Interviewer: The target is the PqqA binding protein from Acetobacteraceae.

Target sequence: MTPLTEQDSPGFTRGYRLQHDKVRDQWLIQAPERALIADPIAAIVLQLLDGKRSVASIIDELCSRFDAPRETIAHDVMALLSGLIEKRVLRL

Starting minibinder: EPHNGLIAPINEVDPRNPAIREGDVLEGYAYFSSKRGPQKIPVVIKFEDGKYKARIADEGEIEEVDTLNEAFRKLREKVAERIAREDAAQ

The predicted pose of the binder on its target:
């Protein structure tokens, strides 16, 4: 397991994508044999992933959107992304 | 907007039919910063009798709401309240 750093640029593993089901108003991370339901707030973070932006850049943008210390946002984002990397939903 | 933490994607659902159905149980974790360091708190949402019933996994108090997004919002609120209480106890 490789620890995530703010300099990394994670993206969705091949075949995974974030989708919004407008009929049910729910966010899904979807692949052919797997789907996960996402909290709308987590979906905001996941919408910023493109495999090119660093985590630091994503956190900085979230700081402009949310009223919280950078340390708080960084910790929460890093925990979310690390967990999804562990599940192989995201990749480095 | 206030930021009170993130709930990780809660559970795997059927990718061909991801609708939440009567009796489904969604389990996940709330990731919150605290004065005591990072917290990872298990949470549960059950869809029963046409309602979403949300709770922190080790607590008995249930928030009953009409939509999944409201259930997530209530969970973030409940976890934030617990974190604040635990931080004040330190």
């Amino acid at each position: 397991m490789t620890p995530l750093t703010e300099q990394d640029s994670p993206g969705f593993t091949r075949g995974y994508r974030l989708q919004h089901d407008k009929v049910r108003d729910q966010w899904l991370i979807q692949a052919p044999e797997r789907a996960l339901i996402a909290d709308p707030i987590a979906a905001i973070v996941l919408q910023l992933l493109d495999g090119k932006r660093s985590v630091a850049s994503i956190i900085d943008e979230l700081c402009s959107r949310f009223d919280a210390p950078r340390e708080t946002i960084a910790h929460d984002v890093m925990a979310l992304l690390s967990g999804l990397i562990e599940k192989r939903v995201l990749r480095l | 907007e206030p930021h009170n933490g993130l709930i990780a994607p809660i559970n795997e659902v059927d990718p061909r039919n991801p609708a939440i159905r009567e009796g489904d149980v969604l389990e996940g974790y709330a990731y919150f910063s605290s004065k005591r360091g990072p917290q990872k708190i298990p949470v549960v949402i059950k869809f029963e009798d046409g309602k979403y019933k949300a709770r922190i996994a080790d607590e008995g108090e249930i928030e009953e709401v009409d939509t999944l997004n409201e259930a997530f919002r209530k969970l973030r609120e409940k976890v934030a309240e617990r974190i604040a209480r635990e931080d004040a106890a330190q």

Designer: All structures and binding outcomes here are computed, not measured.

Interviewer: Binder Ala8, in the first strand, only grazes target Leu80. Does p.Ala8Asp compromise recognition of the target?

Designer: No, predicted recognition is essentially unaffected, and the parent sequence stays. Asp8 forms a salt bridge with target Lys87, a gain perhaps offset by placing a charge beside a leucine.

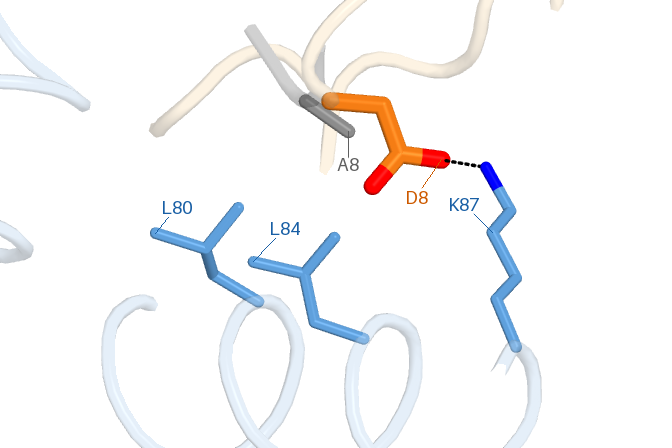
Binder p.Ala8Asp with target Leu80, Leu84 and Lys87, showing the old side chain gray, the new one orange and target residues blue. In every panel, a dashed line is a polar contact in that particular model; the discussion ignores those that don't recur across predictions.

Interviewer: I'm deciding whether to order p.Ala8Lys, at that same light contact. Better or worse than the parent sequence?

Designer: Far worse; predicted binding drops, and no reliable pose emerges. Lysine may be too long for the site, or repelled by target Lys87.

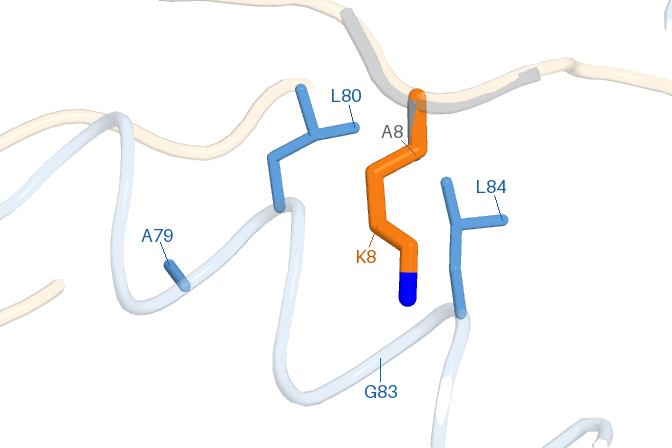
Binder p.Ala8Lys with target Ala79, Leu80, Gly83 and Leu84.

Interviewer: Binder Glu12, in the first strand, salt-bridges target Arg34 and touches Leu36; binder Pro38, in the third, rests on target His75. Would p.Glu12Arg with p.Pro38Phe make a stronger or weaker candidate?

Designer: Weaker, the prediction suggests. Phe38 reaches target Met78, Ala79 and Ser82, but Arg12 loses the salt bridge, and backbone hydrogen bonds disappear elsewhere. Charge repulsion is plausible, though this variant cannot separate the mutations.

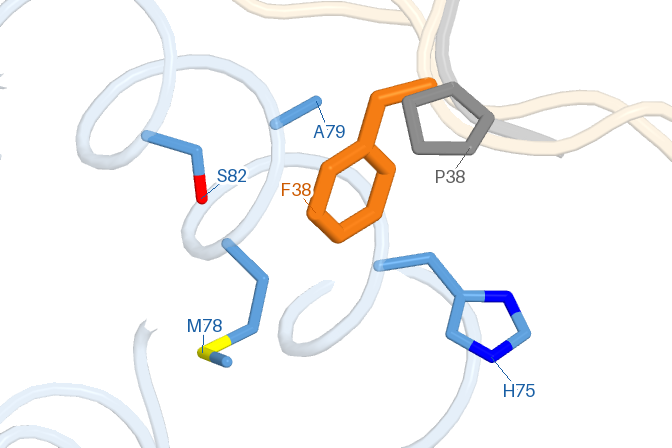
Binder p.Pro38Phe with target His75, Met78, Ala79 and Ser82, the old binder laid onto the new pose.

Interviewer: The binder's loop residue Ala19 touches target Arg24, while its helical Arg76 salt-bridges target Asp39 and contacts Ile41. Is the variant with p.Ala19Gln and p.Arg76Asn a poorer binder?

Designer: Yes, it is predicted to be poorer. Gln19 adds a hydrogen bond to target Arg24, but the short, neutral Asn76 only brushes target Ile41. The lost salt bridge may outweigh that addition.

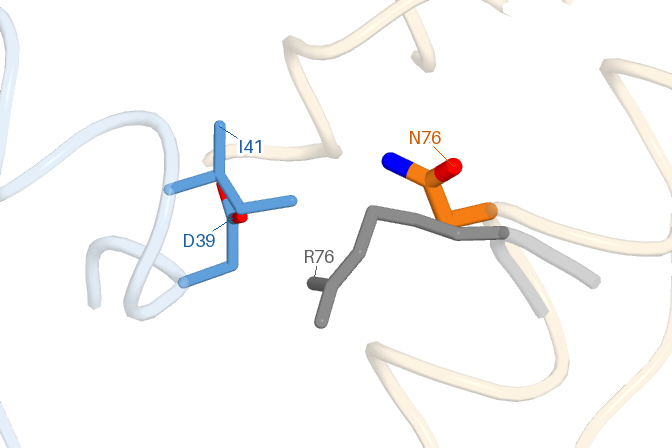
Binder p.Arg76Asn with target Asp39 and Ile41.

Interviewer: Predict which way affinity shifts when p.Arg76Pro replaces that same partner of target Asp39.

Designer: Downward; predicted affinity drops steeply, with no dependable pose. Proline removes the charge and, lacking a backbone amide hydrogen, probably disrupts the binder's helix too.

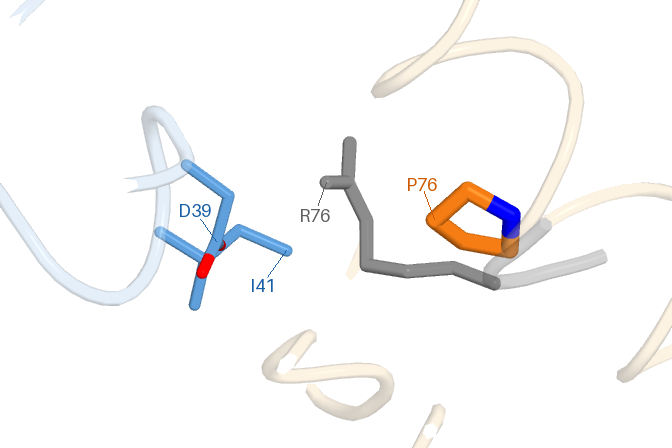
Binder p.Arg76Pro with target Asp39 and Ile41.

Interviewer: Binder Pro38 touches target His75, while binder Tyr52, in the fourth strand, has no lasting target contact. Does p.Pro38Leu with p.Tyr52Phe compromise recognition?

Designer: No, predicted recognition improves greatly, and this becomes the parent sequence. Leu38 settles against target Ala79, while Phe52 still makes no steady contact. Leucine may suit both the strand and this nonpolar patch better than proline, but neither mutation can take sole credit.

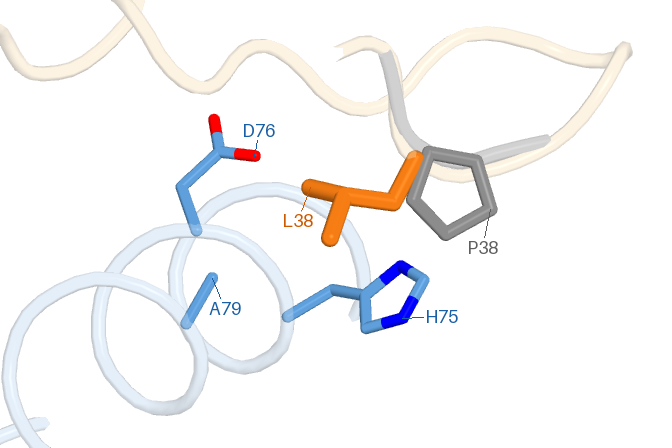
Binder p.Pro38Leu with target His75, Asp76 and Ala79.

Interviewer: I'm considering ordering p.Ala8Met, replacing the alanine that skims target Leu80. Does it bind better or worse than the new parent sequence?

Designer: Much worse, by prediction. Met8 lies against target Leu80 and Gly83, but binder Glu1 loses its hold on target Arg65, Phe66 and Asp67. As with lysine, a long side chain may be hard to accommodate here.

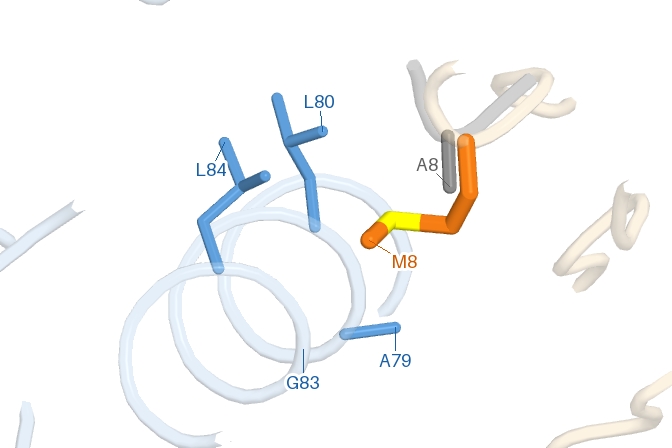
Binder p.Ala8Met with target Ala79, Leu80, Gly83 and Leu84.

Interviewer: Binder Ala19 contacts target Arg24, and binder Phe32, in the second strand, grazes target Asp76. Would p.Ala19Leu with p.Phe32His be stronger or weaker?

Designer: Weaker, as modelled. Both positions keep their partners, and binder Ser33 and Leu38 even gain contacts, so the contacts don't explain the decline.

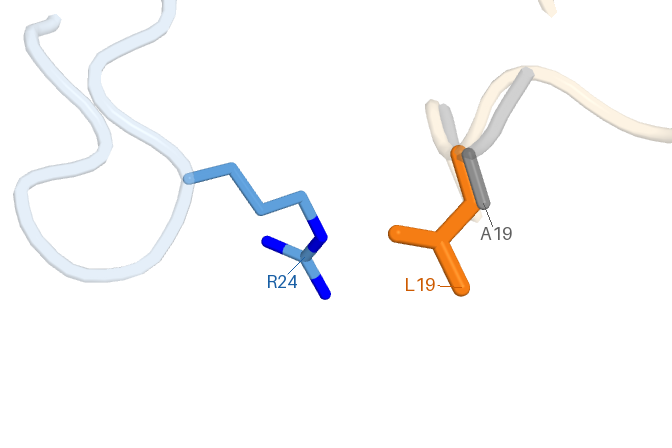
Binder p.Ala19Leu with target Arg24.

Interviewer: Binder Pro15, in a loop, lies against target Glu33 and Arg34, and its backbone hydrogen-bonds to target Gln30. Is the p.Pro15Val variant a poorer binder?

Designer: Yes, far poorer in the prediction. Valine keeps the packing but loses the hydrogen bond, and binder Pro18 leaves target Leu28. Proline's rigid ring probably holds this loop in shape.

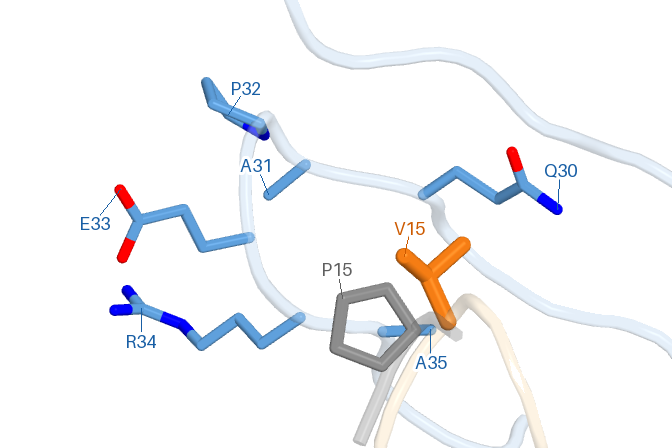
Binder p.Pro15Val with target Gln30 through Ala35.

Interviewer: Return to binder Ala19, on target Arg24, and binder Arg76, on target Asp39 and Ile41. Which way does p.Ala19Gly with p.Arg76Glu shift affinity?

Designer: Sharply downward, the prediction says, with no trustworthy pose. Glutamate probably repels target Asp39, and glycine may loosen the loop; either could contribute.

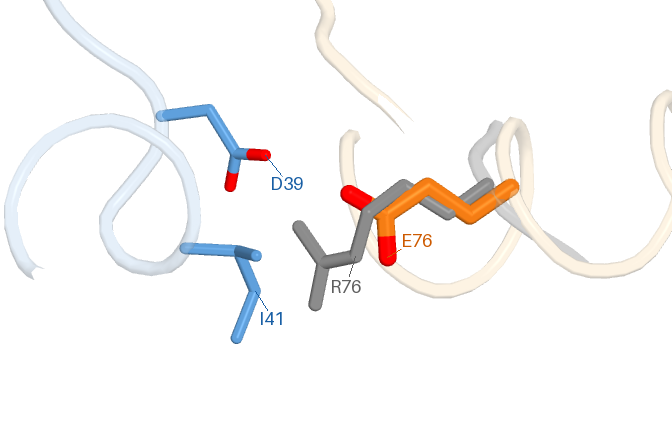
Binder p.Arg76Glu with target Asp39 and Ile41, the variant laid onto the earlier design's pose.

Interviewer: The binder's second-strand Tyr31 covers target Ala79 and Leu80, and its helical Phe72 covers target Ile37 through Pro40. Does p.Tyr31Asp with p.Phe72Tyr compromise recognition?

Designer: Yes, predicted recognition is severely compromised. Asp31 loses target Leu80, Tyr72 loses target Ala38, and binder Glu1 detaches, despite new backbone hydrogen bonds elsewhere. Both mutations add polarity where nonpolar packing seems preferred.

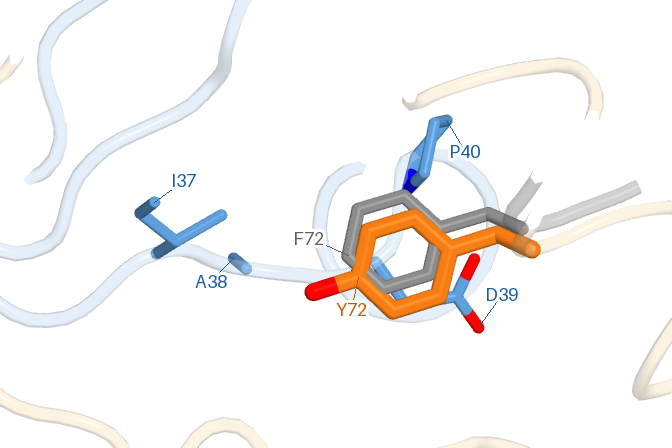
Binder p.Phe72Tyr with target Ile37, Ala38, Asp39 and Pro40.

Interviewer: Binder Leu38 sits on target Ala79. If I order p.Leu38Lys, should I expect better or worse binding?

Designer: Expect far worse. Lys38 gives up that contact and merely brushes target His75. Its charged tip probably suits this patch poorly compared with leucine's branched hydrocarbon.

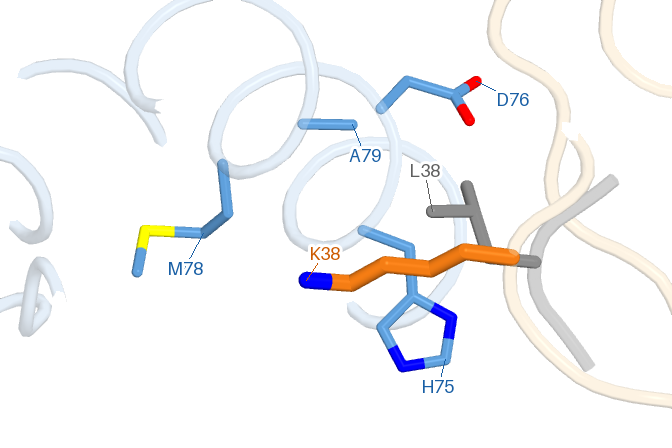
Binder p.Leu38Lys with target His75, Asp76, Met78 and Ala79.

Interviewer: Binder Glu1 touches target Phe66 and pairs backbones with target Arg65 and Asp67. Binder Asn11, in the first strand, skims target Ala35 through Ile37. Would p.Glu1Lys with p.Asn11Lys be stronger or weaker?

Designer: Much weaker, as computed. Lys11 gains a backbone hydrogen bond to target Ile37, but Lys1 loses its pairing and scarcely reaches target Phe66. Positive charge near target Arg65 may be unwelcome, though the two mutations' effects are entangled.

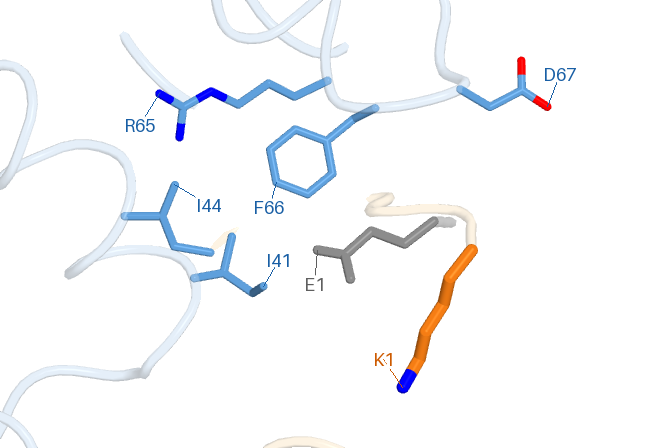
Binder p.Glu1Lys with target Ile41, Ile44, Arg65, Phe66 and Asp67.

Interviewer: The binder's loop residue Gly5 grazes target Asp76, and its Glu12 engages target Arg34 and Leu36. Predict the shift in affinity for p.Gly5Ile with p.Glu12Asp.

Designer: Downward; predicted affinity falls a long way. Ile5 contacts target Ile41, Phe66 and Asp76, but binder Glu1 comes loose. Asp12 keeps the salt bridge yet loses target Leu36. Crowding in the loop, the shorter acid, or both could be responsible.

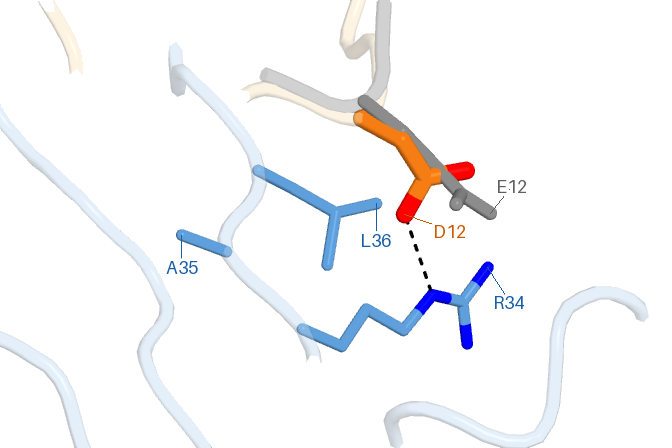
Binder p.Glu12Asp with target Arg34, Ala35 and Leu36.

Interviewer: In the binder's loops, Leu6 nestles among target Ile41, Val45, Asp76, Val77 and Leu80, while binder Pro18 touches target Leu28. Does p.Leu6Phe with p.Pro18Ala compromise recognition?

Designer: Yes, modelled recognition suffers badly. Both positions keep their partners and Phe6 adds target Ala42, while binder Ser33 leaves target Thr72. These contacts explain little; the ring may crowd the pocket, or alanine may slacken its loop.

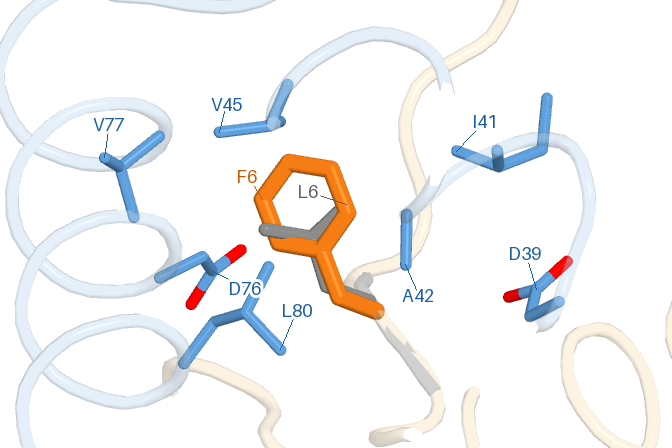
Binder p.Leu6Phe with target Ile41, Ala42, Val45, Asp76, Val77 and Leu80.

Interviewer: Binder Ser33, in the second strand, touches target Thr72 and hydrogen-bonds to target Asp76 through both backbone and side chain. Does p.Ser33Tyr compromise recognition?

Designer: Yes, the predicted loss is large. Tyr33 lies on target His75, Met78 and Ala79, but the bonds to target Asp76 vanish at this position, and binder Glu1 lets go. The bulky ring probably cannot place its hydroxyl where serine does.

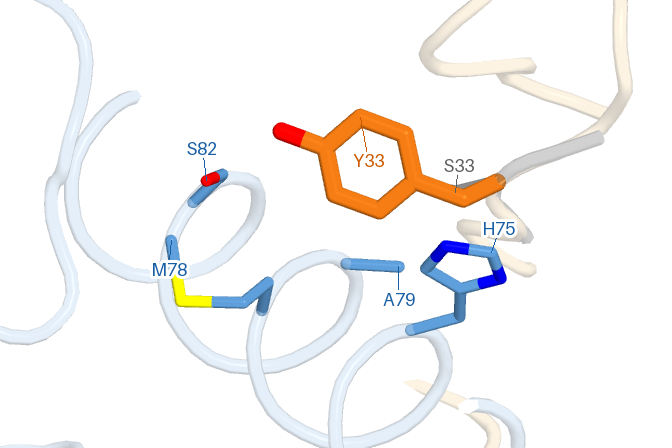
Binder p.Ser33Tyr with target His75, Met78, Ala79 and Ser82, the old binder laid onto the new pose.

Interviewer: Suppose I order p.Glu12Arg alone, replacing the glutamate that meets target Arg34 and Leu36. Better or worse than the parent sequence?

Designer: Far worse; predicted binding drops, leaving no convincing pose. This time the mutation is isolated, and the likely cause is that attraction to target Arg34 becomes repulsion.

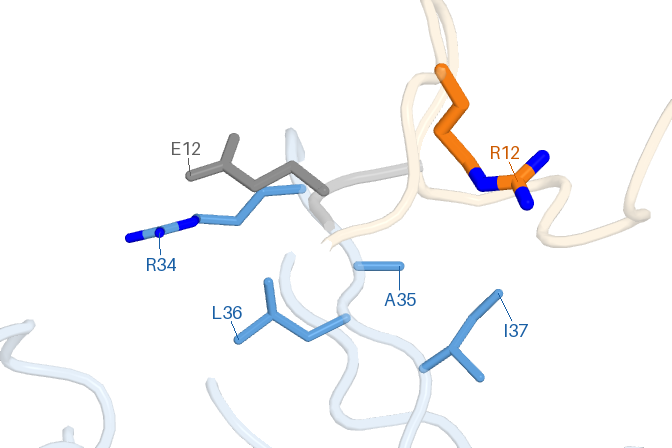
Binder p.Glu12Arg with target Arg34 through Ile37, the variant laid onto the earlier design's pose.

Interviewer: Binder Phe72 spans target Ile37 through Pro40. Would p.Phe72Asn make a stronger or weaker candidate?

Designer: Far weaker, it seems from the prediction, and the pose is uncertain. A small polar amide probably cannot replace the ring's broad hydrophobic face.

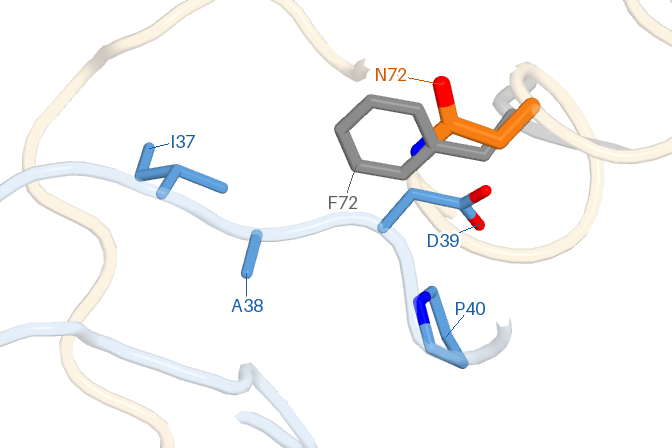
Binder p.Phe72Asn with target Ile37 through Pro40, the variant laid onto the earlier design's pose.

Interviewer: Binder Asn11 makes only glancing contact with target Ala35, Leu36 and Ile37. Is the p.Asn11Phe variant a poorer binder?

Designer: No, it is predicted to be better, and it becomes the parent sequence. Phe11 pairs backbones with target Ile37, and the pose shifts. Binder Leu6 reaches target Leu62 and Phe66, binder Asn4 meets target Ala68, and binder Glu1 releases its contacts. Phenylalanine may favor the strand shape more than asparagine does. The backbone bond is unlikely to be the whole explanation, since the much weaker variant carrying Lys11 also makes it.

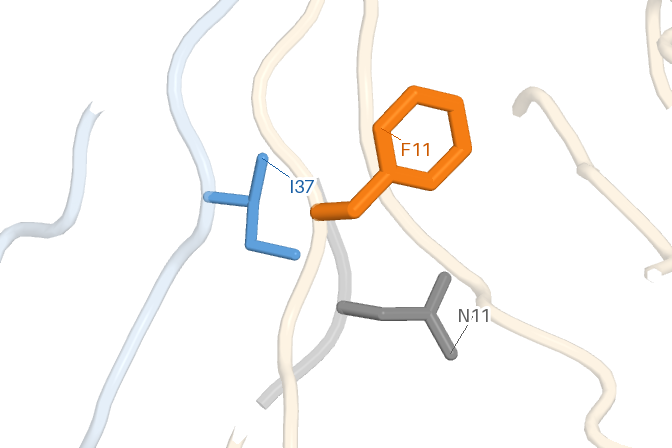
Binder p.Asn11Phe with target Ile37.

Interviewer: Which design is best overall?

Designer: The one carrying p.Asn11Phe, p.Pro38Leu and p.Tyr52Phe. It is predicted to bind far better than the start, with a confidently modelled interface.

Final sequence: EPHNGLIAPIFEVDPRNPAIREGDVLEGYAYFSSKRGLQKIPVVIKFEDGKFKARIADEGEIEEVDTLNEAFRKLREKVAERIAREDAAQ

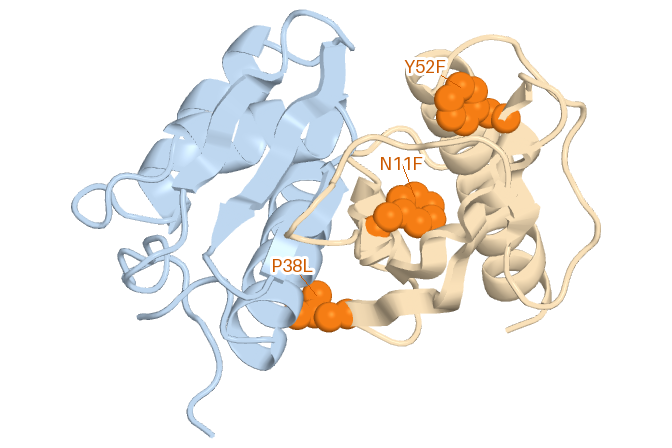
The whole final complex, target pale blue and binder pale orange, with side chains that differ from the start as orange spheres.

Interviewer: What does this target want from a binder?

Designer: The predictions favor a strand that pairs with the target's backbone, surrounded by well-fitted hydrophobic side chains. In the final pose, binder Pro9, Phe11 and Val13 pair with target Asp39, Ile37 and Ala35. Binder Leu6, Ala8 and Ile10 lie against the target's helices, binder Tyr31 and Leu38 cover the patch around target Ala79, and binder Phe72 spans target Ile37 through Pro40.

They also favor matched polar groups: binder glutamate at 12 for target Arg34 and Lys87, arginine at 76 for target Asp39, and a small serine at 33 for target Asp76. Proline at binder position 15 appears to keep its loop in place.

They disfavor reversing those charges, proline at helical position 76, long side chains at 8, bulk at 33, and polar replacements at 38 or 72. Extra contacts alone are a poor guide, since several variants gain them while predicted binding falls.